# Side-chain replacements in a minibinder against an aldolase

The target is 2,4-dihydroxyhept-2-ene-1,7-dioic acid aldolase from Pseudomonadota, possibly a single domain of it.

Target sequence: MPASRAVVPTAHASRYLQQLCKHWGHKFEVSFDPAQGRVKLPFGPVDLLADDVALTVTCTIEGDGDLARMQQVVADHLNRFAHREGELAFAWQPLA

Starting binder, 83 residues: SLEAKLRAFRNFIFYIDRAIRYLETRREGPRGERNRRILRILKDMKIRLLGLYAELRARGESWSPSDLTPEEKEALYEYMQND

Structure prediction before any mutation:
């Protein structure tokens, strides 16, 4: 299954994780706490891990989804929350 | 396993139904026309997938999201992207 991960440097990882999970909880199945989260999107899950230096985001496509488009949706949403600190850097790396 | 794949397919249909219910409360307003368009596609998709689920379960066959049409996929991406 196609998957990718970005380790996003930020001091506010837990805040962004919780904001995303709360936001998407109205539309999707979500489970989270301040350090980890999972959002079940139609084409596969997004997994989030937060520590004091980074937010780690993993996108997994189940079946015939578009990984790049999934990445863009997730990045766009997280950047809405990061408005004050500026655009977050997503260096997506494929997982084997 | 076949049972896990069929369960995942049923769960996917439940997610489609949840999206339908979400959009039904948002048929009007500034994004109403877009939401009504997506809603029509999702409702047609749900009917098609329920029928397919019953057929595949009876035949002991699995389903893949690759069965979705480009229009169906686009509706789901728009649903994901837009609030």

On the target, the site comprises helical residues His23 to Lys27, the neighboring Phe28, a largely hydrophobic stretch from Lys40 to Phe43, an acidic loop bearing Glu62, Asp64 and Asp66, and a helical face from Arg69 to Arg80. The binder meets it mainly through its first and third helices and its C-terminal tail.

All structures and binding outcomes here are computed, not measured. Each candidate is compared with its parent, the best design up to that point.

## P65K

The P65K variant is predicted to bind more strongly than the starting design. Pro65, in a binder loop, has no lasting target contact, whereas lysine hydrogen-bonds to the backbone of target Pro42. Its reach and its positive charge near the acidic loop may both help. This candidate becomes the parent.

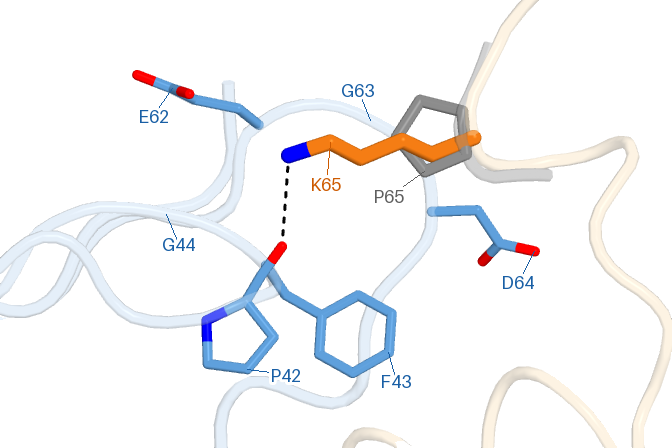
P65K near target Pro42, Phe43, Glu62 and Asp64, with the old side chain gray, the new one orange and target residues blue. Only one of the repeated predictions is pictured each time, with dashes for its possible hydrogen bonds; the text counts only contacts that most of the models share.

## S66V

Predicted affinity after S66V is reduced. The binder's loop residue Ser66 rests against target Asp64, a contact valine does not keep. Binder Lys65 also loses its new hydrogen bond, and binder Asp67 approaches the like-charged Asp64, suggesting an unfavorable shift of the loop. The parent is retained.

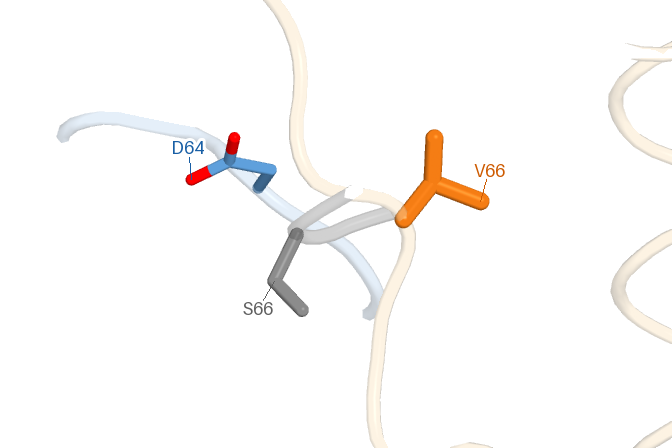
S66V beside target Asp64.

## L68F+Y77Q+Q81H

With L68F+Y77Q+Q81H, modelled binding falls sharply, and the binder cannot be placed reliably. In the parent, loop residue Leu68 grazes target Phe43. On the third helix, Gln81 touches target Val73, while Tyr77 lies against target Phe43, Asp66 and Arg69 and hydrogen-bonds to the Asp66 backbone. Losing that ring is a plausible cause, but the replacements cannot be separated. None is kept.

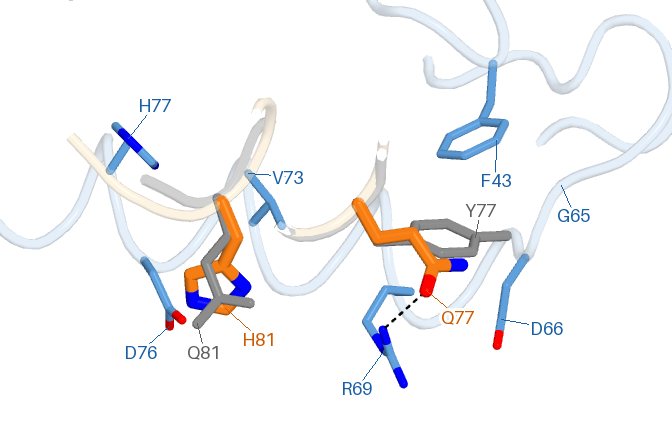
Y77Q+Q81H with target Phe43, Asp66, Arg69, Val73 and Asp76.

## Y22L

Binding after Y22L is expected to be weaker. Tyr22, on the binder's first helix, covers target His26 and Lys27, but leucine reaches only Lys27. Binder Tyr15 and Arg18 also lose backbone hydrogen bonds to the target, so the broad ring may steady the whole helix. Tyrosine stays.

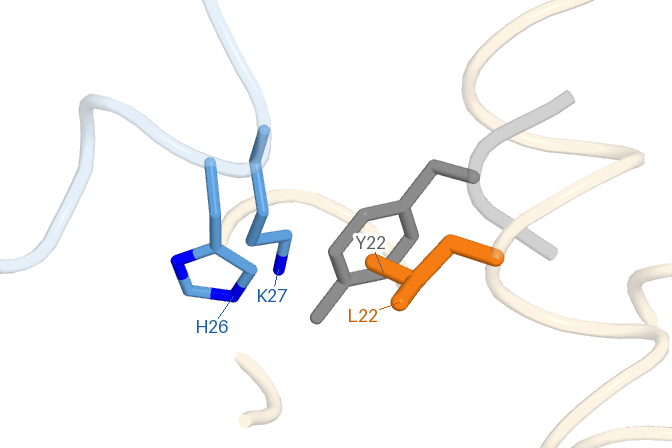
Y22L beside target His26 and Lys27.

## Q81F

Our model suggests that Q81F greatly hinders recognition of the target. Binder Gln81 touches only target Val73, whereas phenylalanine also reaches Trp24, Phe28, Leu41 and Met70. However, binder Met80 loses target Leu41, and binder Asp83 loses its backbone hydrogen bonds to target His23 and Arg80. The ring may gain its contacts at its neighbors' expense, and it is not adopted.

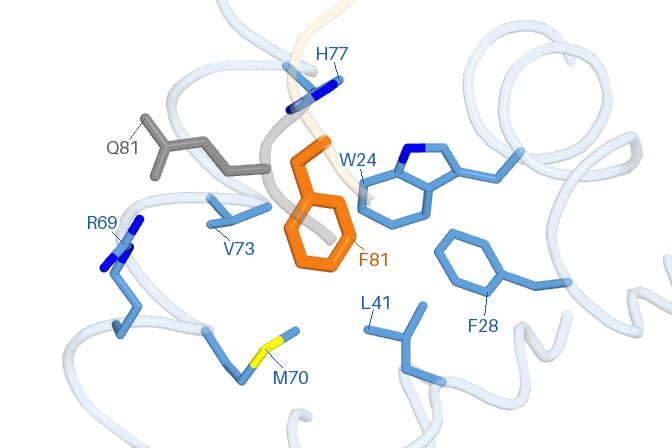
Q81F with target Trp24, Phe28, Leu41, Met70 and Val73.

## Y22A

The predicted effect of Y22A is strongly detrimental. Alanine on the binder's first helix holds neither target His26 nor Lys27, and binder Arg18 and Tyr79 each lose a hydrogen bond to the target backbone. Tyrosine, leucine and alanine thus form a descending series, consistent with a need to cover both target residues. The parent stands.

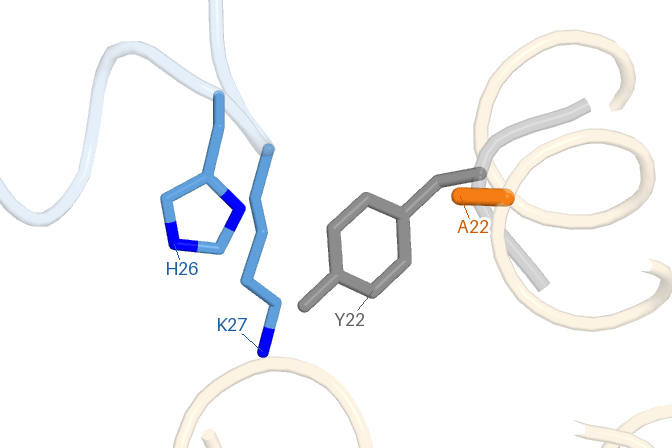
Y22A beside target His26 and Lys27.

## F12M

The F12M variant is predicted to bind much more weakly than the parent. Phe12, on the binder's first helix, only brushes target Pro42, and methionine actually sits more closely against it. Yet binder Lys65, Ser66 and Tyr77 each lose a contact, so the rigid ring may matter for positioning other parts of the binder. Phenylalanine is retained.

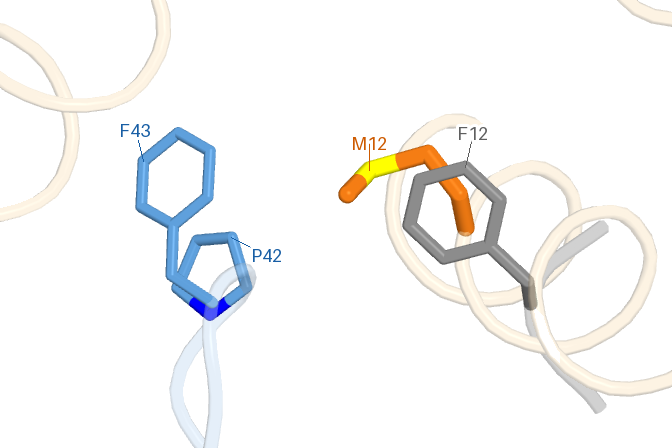
F12M near target Pro42 and Phe43.

## Y79R

Predicted affinity after Y79R is greatly reduced, and no dependable binding arrangement emerges. Tyr79, on the binder's third helix, lies against target Lys27 and Phe28 and hydrogen-bonds with Lys27 through both backbone and side chain. Arginine probably suits this spot poorly because it removes the aromatic surface and brings positive charge near a lysine. It is discarded.

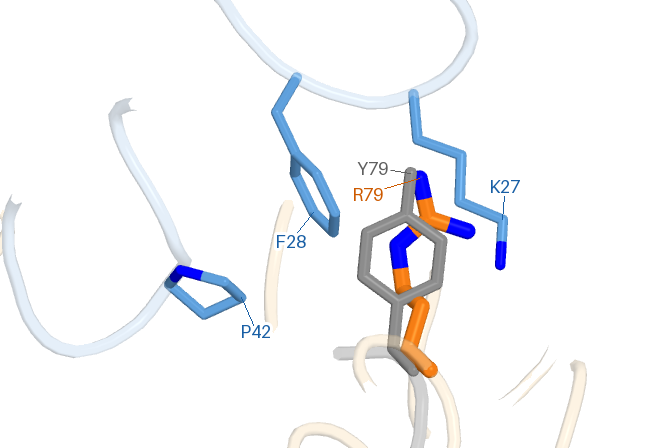
Y79R with target Lys27, Phe28 and Pro42.

## S66H

With S66H, modelled binding goes down. Like valine, histidine in this binder loop gives up serine's contact with target Asp64 and forms no stable alternative. Two larger side chains now fare worse, suggesting that the loop prefers a small one here. Serine stays.

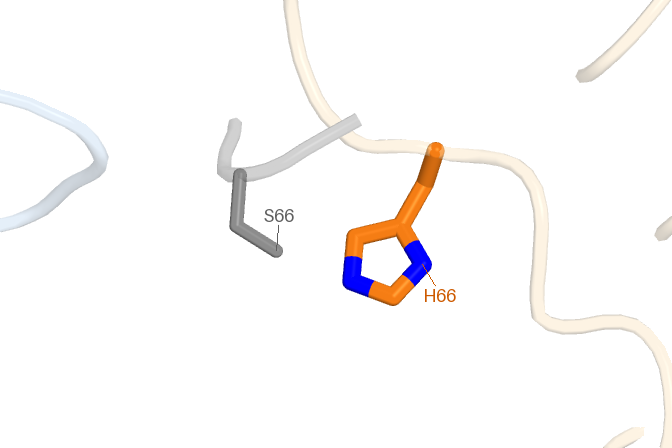
S66H, with the old binder laid onto the new pose and no target residue close enough to draw.

## Y53D

Binding after Y53D is expected to be stronger. Neither tyrosine nor aspartate at this position on the binder's second helix engages the target, so the contacts do not explain the gain. Binder Ser66 even loses its contact with target Asp64, which therefore seems dispensable in itself. This candidate becomes the parent.

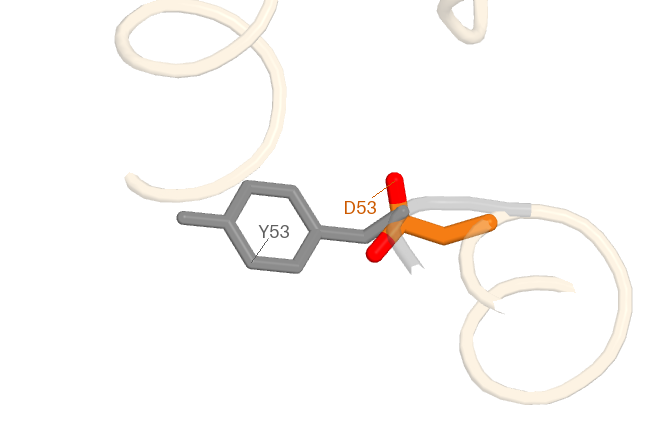
Y53D, with no target residue close enough to draw.

## R31E

Our model suggests that R31E has little effect on recognition. This binder loop position makes no persistent target contact with either charge, which probably explains its tolerance. The parent is unchanged.

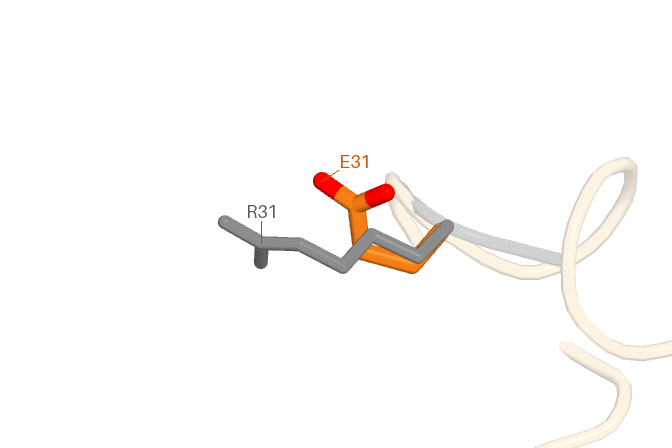
R31E, with no target residue within drawing range.

## N11D+Y15I+R31E

The predicted effect of N11D+Y15I+R31E is favorable. Binder positions 11 and 31 stay clear of the target. On the first helix, Tyr15 touches target Phe28, Lys40, Leu41 and Pro42 and hydrogen-bonds to the backbone of Lys40 and Leu41, whereas isoleucine touches only Pro42. Binder Arg18 and Lys65 also lose hydrogen bonds, but Phe12, Arg18 and Lys65 gain packing against target Pro42, Lys27 and Phe43, respectively.

The smaller residue may let its neighbors settle closer. R31E alone appears neutral, but neither of the other replacements is isolated, so the credit belongs to the combination. All three pass into the new parent.

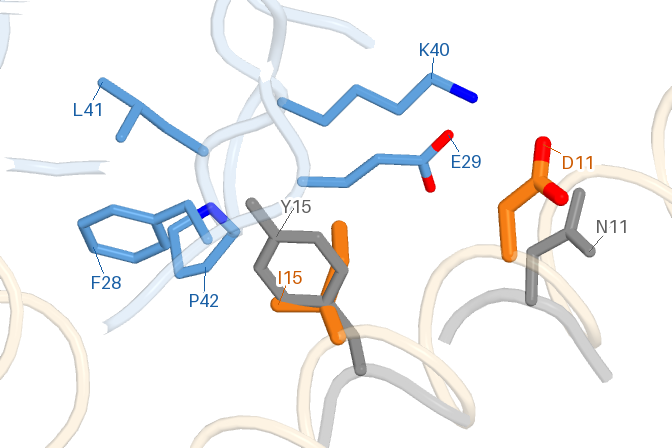
N11D+Y15I with target Phe28, Lys40, Leu41 and Pro42.

## F12L

The F12L variant is expected to bind more weakly than the parent. Binder Phe12 now rests on target Pro42, which leucine scarcely reaches, and binder Lys65 leaves target Phe43. Hydrogen bonds gained elsewhere apparently do not compensate. Since methionine also fares worse, the ring's shape seems to matter beyond its hydrophobicity, and it is retained.

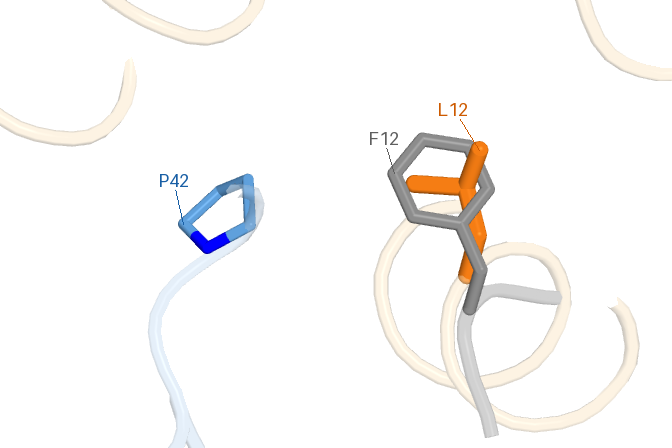
F12L beside target Pro42.

## L2E

Predicted affinity after L2E is essentially unchanged. At the start of the binder's first helix, neither leucine nor glutamate engages the target. As with R31E, added negative charge away from the interface brings no evident benefit, and the parent stands.

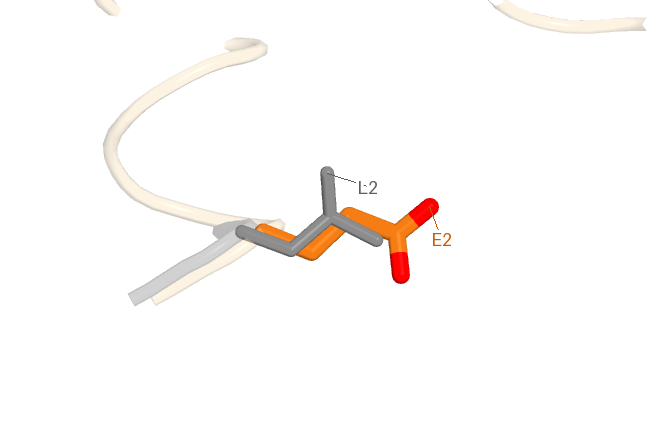
L2E, with no target residue near enough to show.

## D83E

With D83E, modelled binding stays about level. The binder's last residue hydrogen-bonds to target His23 and Arg80 through its own backbone, so a longer acidic side chain can preserve both bonds. Binder Arg18 regains a bond to the backbone of target Phe28, without clear benefit. Aspartate stays.

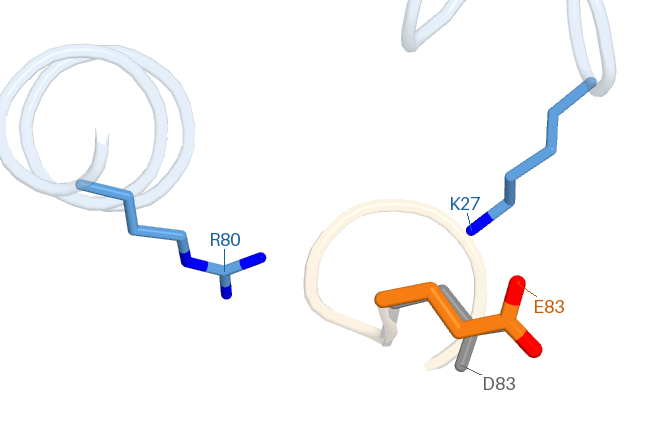
D83E near target Lys27 and Arg80.

## Q81F revisited

Binding after Q81F is expected to be weaker in this parent too, though the loss is smaller than before. The ring on the binder's third helix now lies against target Val73 and Asp76, where glutamine touches only Val73. Binder Asp83 again loses its backbone bond to target Arg80, suggesting that bulk here disturbs the tail. Glutamine is kept.

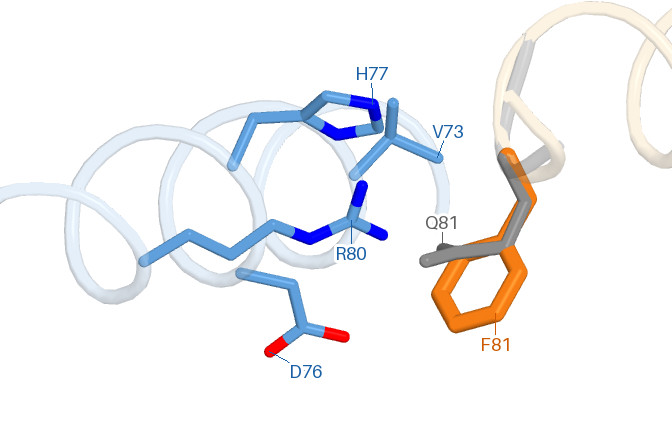
Q81F with target Val73, Asp76, His77 and Arg80.

## R18Q+Q81N+D83L

Our model suggests that R18Q+Q81N+D83L severely hinders recognition. On the binder's first helix, Gln18 keeps arginine's contact with target Phe28 but loses Lys27. Asn81 only skims target Val73, Asp76 and His77, where glutamine rested on Val73. Leu83 trades the tail's hydrogen bonds for packing against target His23, His77 and Arg80. Any of these changes could contribute, and none is carried forward.

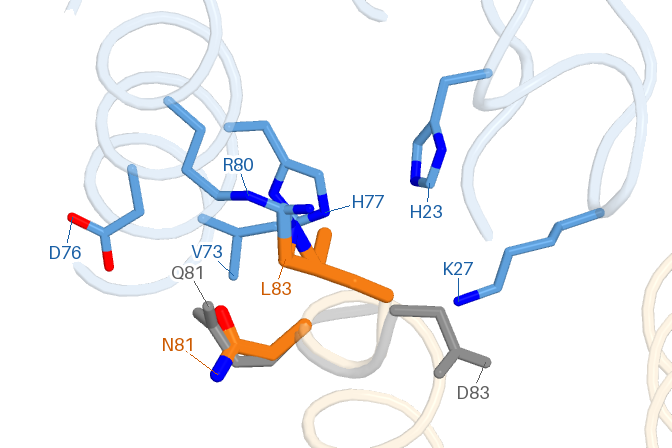
Q81N+D83L with target His23, Val73, Asp76, His77 and Arg80.

## The resulting design

The best design carries N11D+Y15I+R31E+Y53D+P65K. It is predicted to bind far better than the starting design, and its interface is modelled with confidence.

Final sequence: SLEAKLRAFRDFIFIIDRAIRYLETRREGPEGERNRRILRILKDMKIRLLGLDAELRARGESWSKSDLTPEEKEALYEYMQND

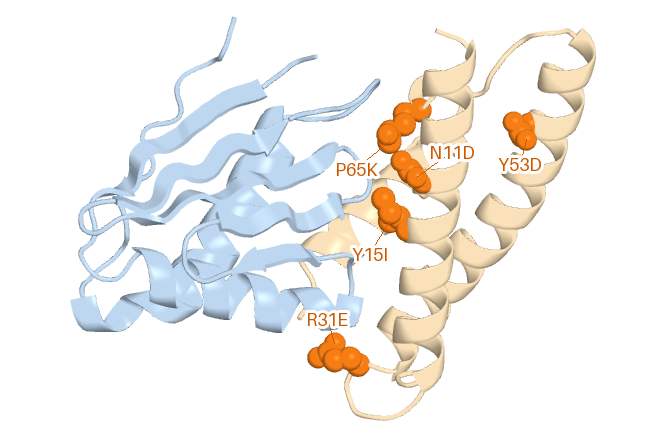
The final complex, with the target pale blue, the binder pale orange and side chains that differ from the start as orange spheres.

## What the target asks of a binder

The predictions favor aromatic rings at binder positions 12, 22 and 79: Phe12 on target Pro42, Tyr22 across His26 and Lys27, and Tyr79 against Lys27 and Phe28. Binder Leu76, Tyr77 and Met80 form a hydrophobic patch around target Phe43, although none is varied alone. Binder Ile15 and Arg18 complete the first helix's contacts, with isoleucine supported only in combination.

Near the target's acidic loop, the models favor lysine at binder position 65, which ends up against target Phe43 and Asp64 and hydrogen-bonded to the Glu62 backbone. The unvaried binder residues Lys73 and Glu74 form salt bridges with target Asp64 and Arg69. Serine is preferred at binder position 66 and glutamine at 81, while either acidic residue at 83 preserves the tail's backbone bonds. Aspartate at 53 is favored for reasons the contacts leave open.

The predictions argue against aliphatic replacements at binder positions 12 and 22, arginine at 79, and added bulk at 66 or 81. Extra contacts at one position are a poor guide to predicted affinity when neighboring residues lose theirs.